The starting design is an 82-residue minibinder that rests its third and fourth helices against the molybdopterin synthase sulfur carrier subunit from Bacteroidota. Every structure and binding effect described here is computed, not measured.

Target: MKTQKLKILFFGMTAEASGCRELQTDCLPTTGDLQKTLLEKFPLLKTQNFTLAVNEQVVNHGLHPLEAGDEIALLPPFSGG

Starting design: GNGSKKKYSKDKLIKLLEKVDVNDKKSKKAGEKFAEENEDLLIEYIDDPKFYDIFAKKFLQSKPGYRVFTKIIDKRYEKVYQ

Predicted complex (target, then binder):
């Protein structure tokens, strides 16, 4: 049976705030659930804005569903979207 | 070795970047070629917030552009983080 993990990649200042470039974590239902967990684990991320991408595609809200094996990136923020 | 060789000022590179079309198969190759040809300058200028915003808005619209964008960010932060 395969593990139910997400792969998290930290880019730019988010790598500095987390102290790592990559992390695996248990799968969660949505991007909002994941973001909450990451902010609890890495408090320095709370003082930053950042953009999420799921499987190389930028998402702009916390209701994007996640599945095991998904790759999520934290990117420095940009205007618009 | 020879680390970088400037071809464009920041303002000139911004103007070229704004004109690159990255949203379809033909435009995908143009965006990738642009980034490959200007990689050192992109790494140099990406800390400027205005440049970053223009580059991100342009390249994060597609998976090929995303890969180019994240490669540049990663290379810049590897130098700083290490």
């Amino acid at each position: 049976m395969k593990t139910q993990k997400l792969k998290i990649l930290f880019f730019g200042m988010t790598a500095e705030a987390s102290g790592c470039r990559e992390l695996q974590t248990d799968c969660l239902p949505t991007t909002g659930d994941l973001q909450k967990t990451l902010l609890e684990k890495f408090p320095l991320l709370k003082t930053q804005n950042f953009t999420l991408a799921v499987n190389e595609q930028v998402v702009n809200h916390g209701l994007h569903p996640l599945e095991a094996g998904d790759e999520i990136a934290l990117l420095p923020p940009f205007s618009g979207g | 070795g020879n680390g970088s060789k400037k071809k464009y000022s920041k303002d000139k590179l911004i103007k070229l970047l704004e004109k690159v079309d990255v949203n379809d198969k033909k435009s995908k190759k143009a965006g990738e070629k642009f980034a490959e040809e200007n990689e050192d300058l992109l790494i140099e200028y990406i800390d400027d917030p205005k440049f970053y915003d223009i580059f991100a808005k342009k390249f994060l619209q597609s998976k090929p552009g995303y890969r180019v964008f994240t490669k540049i960010i990663d290379k810049r932060y590897e130098k700083v983080y290490q």

Binder Tyr52, Ala56, Lys57 and Leu60 surround Phe78 in the target's C-terminal loop, while binder Asp53 hydrogen-bonds to the adjacent Ser79. Along helix 4, Lys63, Tyr66 and Arg67 meet target Glu56, and Thr70, Ile73 and Asp74 cover target Phe11. Each candidate is made from, and compared with, the best design so far, called the parent. Mutations always refer to the binder.

## Candidate 1

Tyr52Lys/Arg67Phe/Glu78Asn is predicted to be very harmful. In the parent, Tyr52 lies against target Pro76 and Phe78, and Arg67 forms a salt bridge with target Glu56. The mutations remove that ring and that charge, but no reliable pose emerges to show which loss matters.

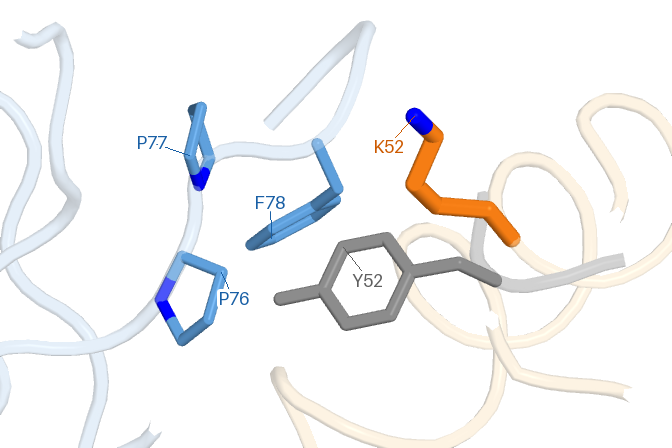
Tyr52Lys overlaid on the parent's pose, with the old side chain gray, the new one orange, and target Pro76, Pro77 and Phe78 blue. Only one of the repeated predictions is pictured each time, with dashes for its possible hydrogen bonds; only those that persist from model to model count as bonds in the text.

## Candidate 2

With Asp53Val/Tyr66Asn/Tyr81Asn, the design is far less likely to bind, by the model. The pose changes: Val53, lacking aspartate's hydrogen bonds to target Ser79, lies against target Ala53, Glu56 and Leu75. Neither asparagine keeps a steady contact, perhaps because both are much shorter than tyrosine.

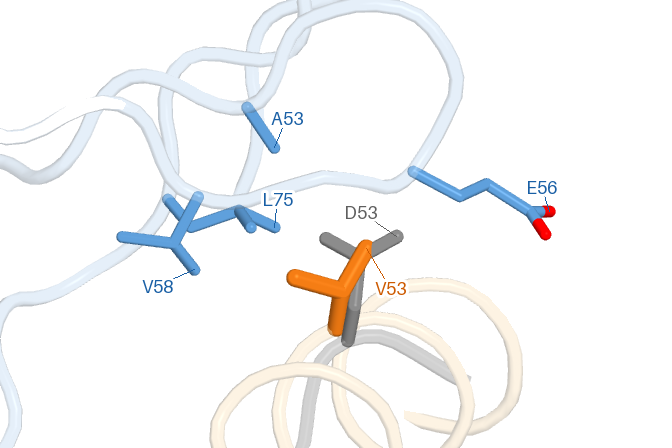
Asp53Val near target Ala53, Glu56, Val58 and Leu75, with the parent overlaid on the new pose.

## Candidate 3

Tyr52Thr/Asp53Ala/Tyr81Glu is predicted to do great harm. Thr52 still touches target Phe78 but loses tyrosine's hydrogen bond to the target Pro76 backbone, and alanine gives up the bonds to target Ser79. A new salt bridge from Glu81 to target Arg21 apparently cannot compensate.

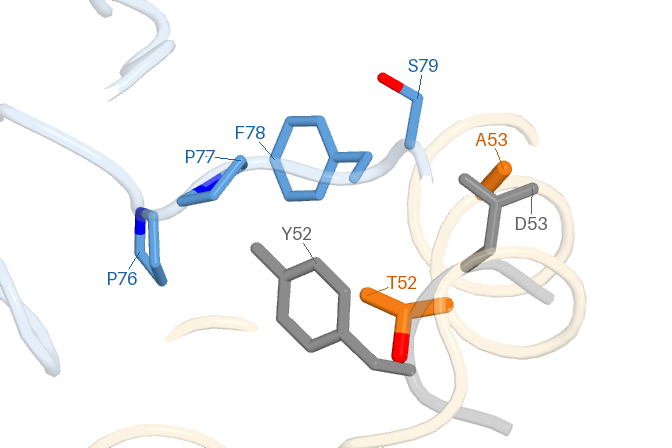
Tyr52Thr and Asp53Ala beside target Pro76 through Ser79.

## Candidate 4

The model makes Tyr52Asp/Tyr77Asp much less likely to bind. The pose shifts, and Asp52 hydrogen-bonds to target Ser79 while binder Asp53 loses its bond to that residue's backbone. Asp77 bonds to the backbone of target Gly12, where tyrosine had rested. These polar contacts seem a poor exchange for aromatic packing.

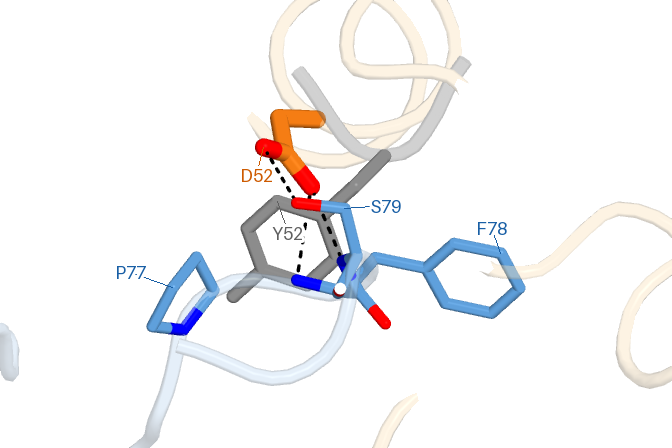
Tyr52Asp near target Pro77, Phe78 and Ser79, with the parent overlaid on the new pose.

## Candidate 5

Tyr66Leu/Ile73Arg, on helix 4, is predicted to be strongly harmful. The parent's Tyr66 covers target Ala53 and Glu56, and its Ile73 meets target Phe11. The new placement is uncertain, but losing a broad ring and putting a charge into a nonpolar contact are both plausible costs.

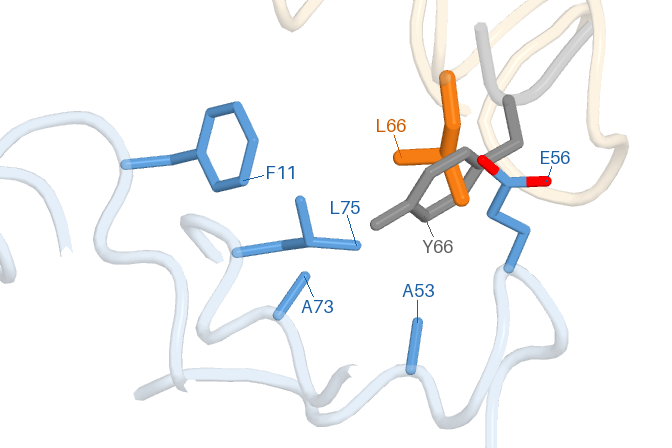
Tyr66Leu with target Phe11, Ala53, Glu56 and Leu75.

## Candidate 6

Asp53Asn/Tyr66Trp leaves the design less likely to bind, by the model. Asn53 preserves the hydrogen bonds to target Ser79, and Trp66 extends to target Ala73 and Leu75. However, binder Leu60 leaves target Leu75, and binder Lys63 and Arg67 lose their packing against target Glu56. The larger ring may crowd its neighbours.

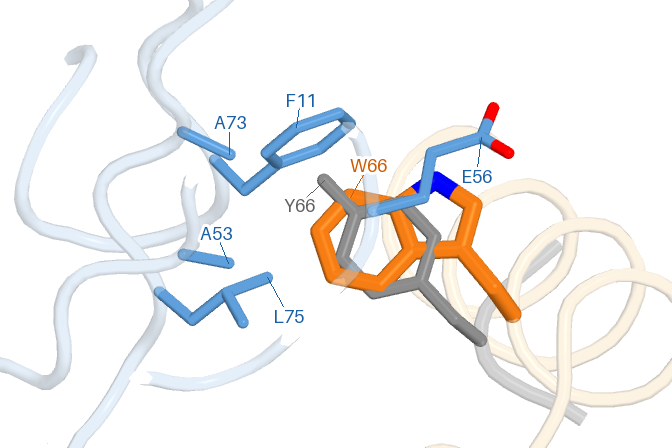
Tyr66Trp with target Ala53, Glu56, Ala73 and Leu75.

## Candidate 7

For Tyr52Leu/Tyr66Gln, the predicted effect is very harmful. Leucine cannot reproduce tyrosine's hydrogen bond to target Pro76, and glutamine offers target Ala53 less flat surface. Either loss could contribute, though the model settles on no dependable arrangement.

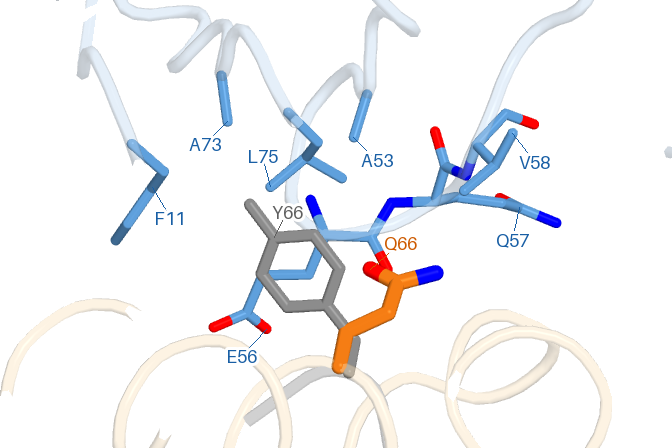
Tyr66Gln overlaid on the parent's pose near target Ala53, Glu56, Val58 and Leu75.

## Candidate 8

Ala56Gly/Leu60Ala/Tyr66Glu is far less likely to bind, by the model. It trims side chains that flank target Phe78 in the parent and puts an acid where Tyr66 meets target Glu56. Lost packing and charge repulsion are reasonable suspects, with no trustworthy pose to confirm them.

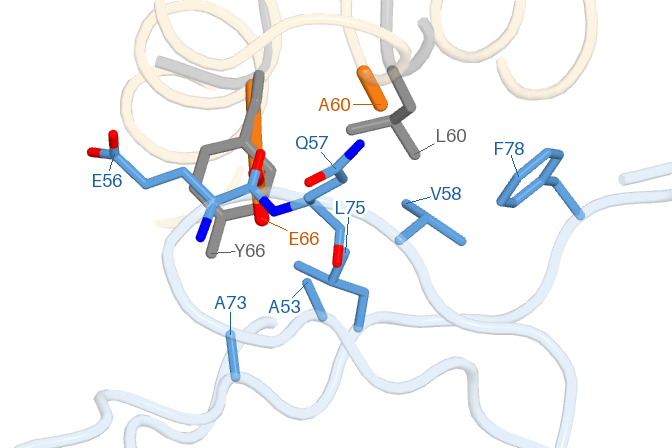
Tyr66Glu and Leu60Ala overlaid on the parent's pose near target Glu56, Val58, Leu75 and Phe78.

## Candidate 9

Severe harm is predicted for Tyr52Lys/Leu60Arg/Thr70Ala. In the parent, the loop residue Leu60 sits against target Val58, Leu75 and Phe78, a greasy patch that probably suits arginine poorly. The ring at 52 also goes, and the side chain facing target Phe11 shrinks. The binder cannot be placed with confidence.

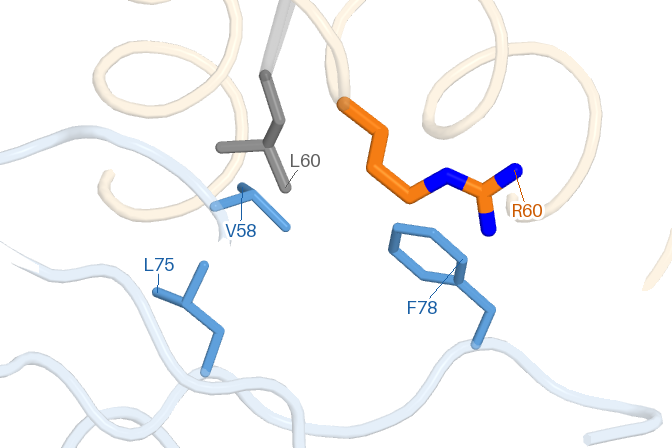
Leu60Arg with target Val58, Leu75 and Phe78.

## Candidate 10

By the model, Lys63Glu/Arg67Lys makes binding much less likely. Lys67 retains the salt bridge to target Glu56, but Glu63 now brings a negative charge close to that same acid. Repulsion is a likely explanation, although the mutations are not separated and binder Tyr77 also loses touch with target Gly12.

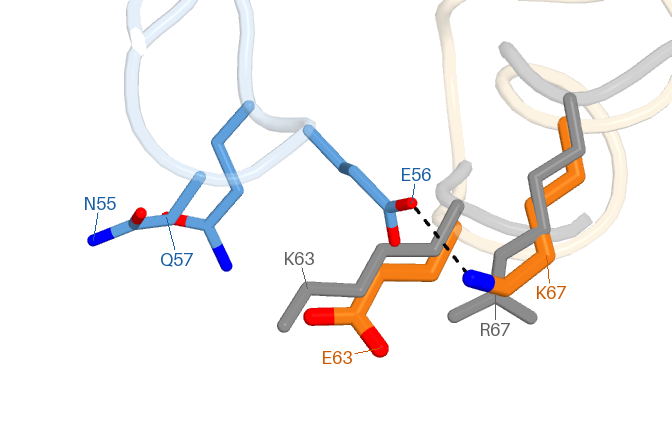
Lys63Glu and Arg67Lys beside target Asn55, Glu56 and Gln57.

## Candidate 11

Asp53Lys/Arg67Lys/Glu78Lys is predicted to be harmful. Lys53 forfeits the hydrogen bonds to target Ser79 and only grazes the loop, while Lys78 sits near the likewise positive target Arg21. Both changes may count against the design, even though Lys67 still pairs with target Glu56.

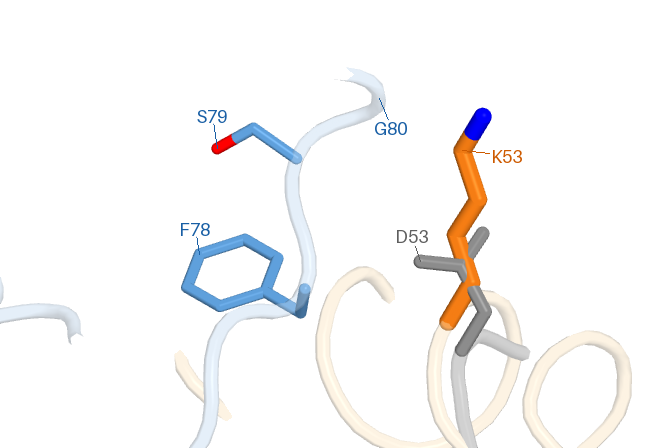
Asp53Lys with target Phe78, Ser79 and Gly80.

## Candidate 12

Gly31Ala/Ile73Leu is predicted to be helpful. Leu73 meets target Phe11 as isoleucine did, and binder Asp53 gains contact with target Phe78. Position 31, in helix 2, makes no lasting target contact before or after. Both new residues favor helices more than those they replace, so they may steady the fold. This candidate becomes the parent.

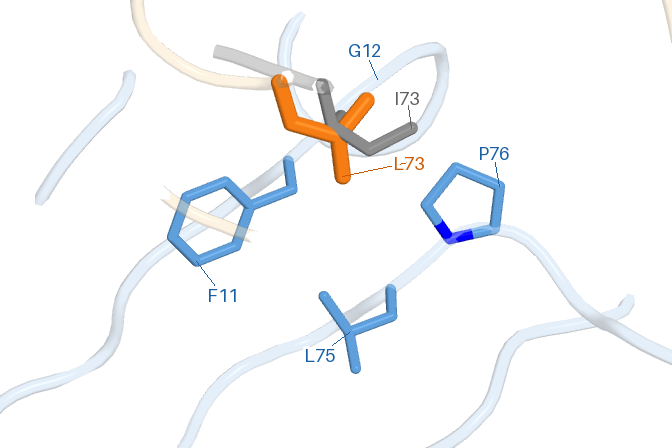
Ile73Leu with target Phe11, Gly12, Leu75 and Pro76.

## Candidate 13

With Gly3Ser/Ile46Val/Glu78Asp, the design is more likely to bind, by the model. Where Glu78 only brushed target Arg21, the shorter Asp78 forms a salt bridge. Ser3 and Val46 make no steady target contact, so the bridge is the likeliest cause, though unproven. Binder Lys57 loses a hydrogen bond to target Ser79. All three mutations carry forward.

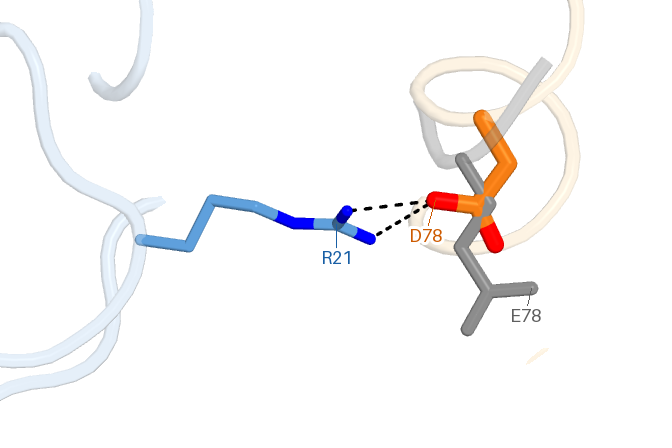
Glu78Asp beside target Arg21.

## Candidate 14

The prediction for Ala56Pro/Tyr81Thr is strongly harmful. Pro56 still touches target Phe78, but proline may distort helix 3: binder Lys57 leaves that ring and binder Asp53 loses a hydrogen bond to target Ser79. Thr81 also lacks the packing and hydrogen bond that the parent's tyrosine makes with target Glu16.

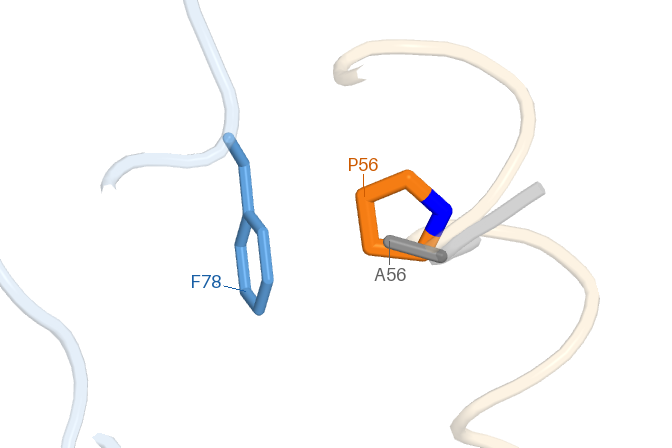
Ala56Pro beside target Phe78.

## Candidate 15

Leu42Phe/Phe69Leu makes binding more likely, by the model. The mutated residues' own contacts do not explain why, since position 42 stays off the target and position 69 still just skims target Leu75. Internal repacking may account for new contacts from binder Tyr52, Lys57 and Leu73 to target Pro77, Ser79 and Pro76, respectively, although binder Asp53 loses packing against target Ser79. Both mutations join the parent.

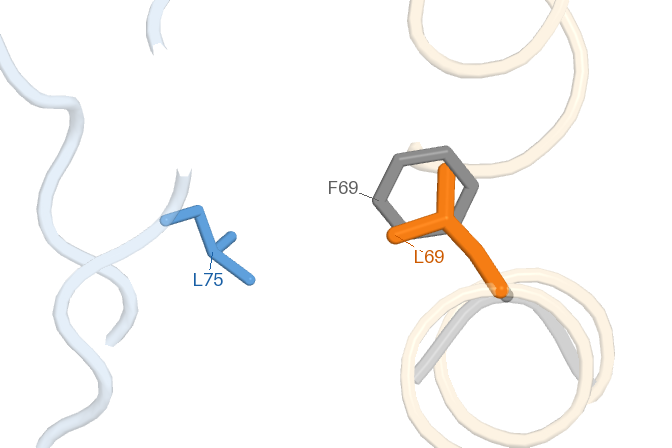
Phe69Leu beside target Leu75.

## Candidate 16

Tyr52Arg/Arg67Lys is predicted to be very harmful. Arg52 still lies along target Pro76 and Phe78, with its hydrogen bond moved to the target Pro77 backbone, and Lys67 keeps the salt bridge. Yet binder Lys57 releases target Phe78 and Ser79, and binder Leu60 releases target Leu75. A flexible arginine may organize this region less well than a ring.

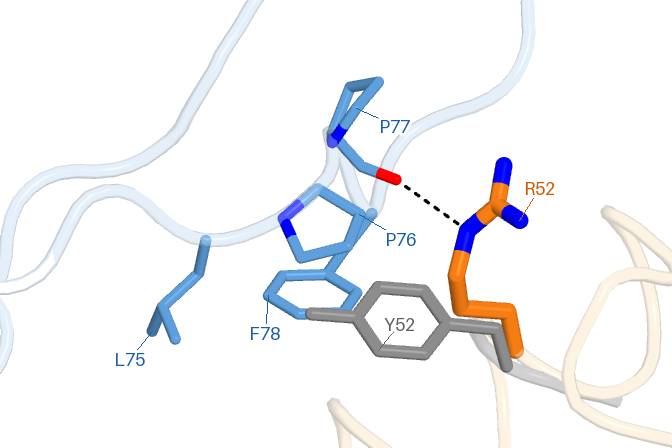
Tyr52Arg beside target Leu75 through Phe78.

## Candidate 17

The model finds Thr70Val/Leu73Tyr/Asp78Glu less likely to bind. Val70 and Tyr73 both stay on target Phe11, and the tyrosine also reaches target Gly12, but binder Asp74 loses its packing on that phenylalanine. Restoring glutamate at 78 removes the salt bridge to target Arg21, which supports a preference for aspartate without isolating it.

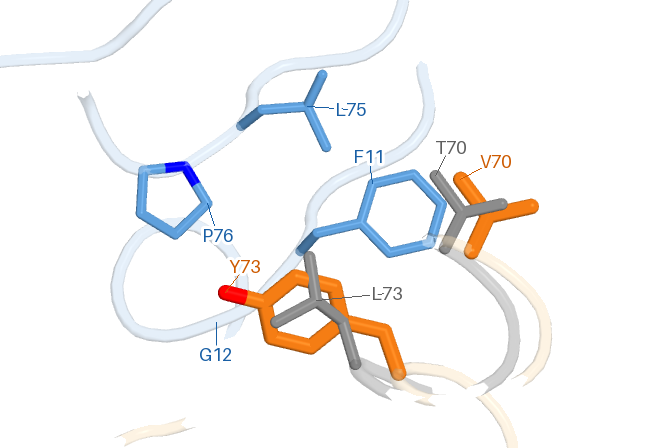
Leu73Tyr and Thr70Val with target Phe11, Gly12, Leu75 and Pro76.

## Candidate 18

Tyr52Thr/Lys57Leu/Arg67Leu is predicted to be highly harmful. It replaces the side chains that hydrogen-bond to target Pro76 and Ser79 and pair with target Glu56. No credible pose results, perhaps because both interface helices lose anchors at once.

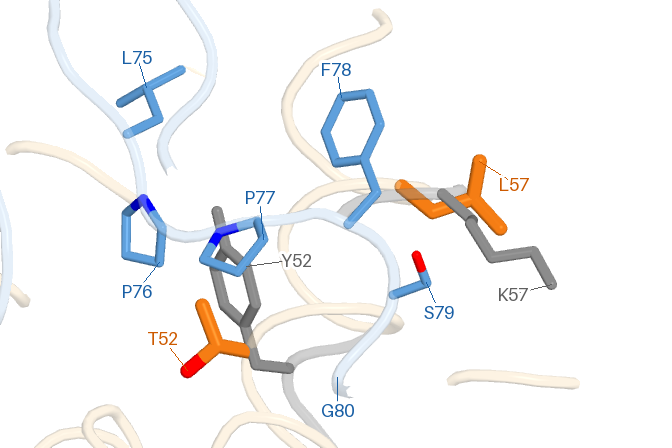
Tyr52Thr and Lys57Leu beside target Leu75 through Gly80.

## The resulting design

Candidate 15 is the best overall and, by the model, far more likely to bind than the starting design. It carries Gly3Ser/Gly31Ala/Leu42Phe/Ile46Val/Phe69Leu/Ile73Leu/Glu78Asp.

Final sequence: GNSSKKKYSKDKLIKLLEKVDVNDKKSKKAAEKFAEENEDLFIEYVDDPKFYDIFAKKFLQSKPGYRVLTKILDKRYDKVYQ

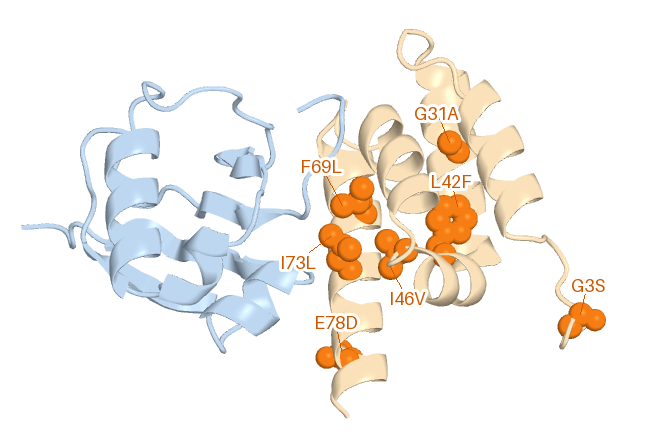
The final complex, with the target pale blue, the binder pale orange and side chains that differ from the start as orange spheres.

The predictions favor a binder that encloses target Phe78 and hydrogen-bonds to the loop around it. That means tyrosine at binder position 52, aspartate at 53, a small helix-friendly alanine at 56, lysine at 57 and a nonpolar leucine at 60. On helix 4, they favor Tyr66 with positive Lys63 and Arg67 at target Glu56, Thr70 and aliphatic Leu73 over target Phe11, acidic Asp74 and Asp78 with Tyr77 at target Arg21, and Tyr81 at target Glu16.

They disfavor replacing the interface tyrosines, putting charge into nonpolar patches, facing target Glu56 or Arg21 with a like charge, and placing glycine or proline at binder position 56. Because every candidate combines mutations, these individual preferences remain inferences. The predicted gains come from keeping the central contacts and making conservative changes around and behind them.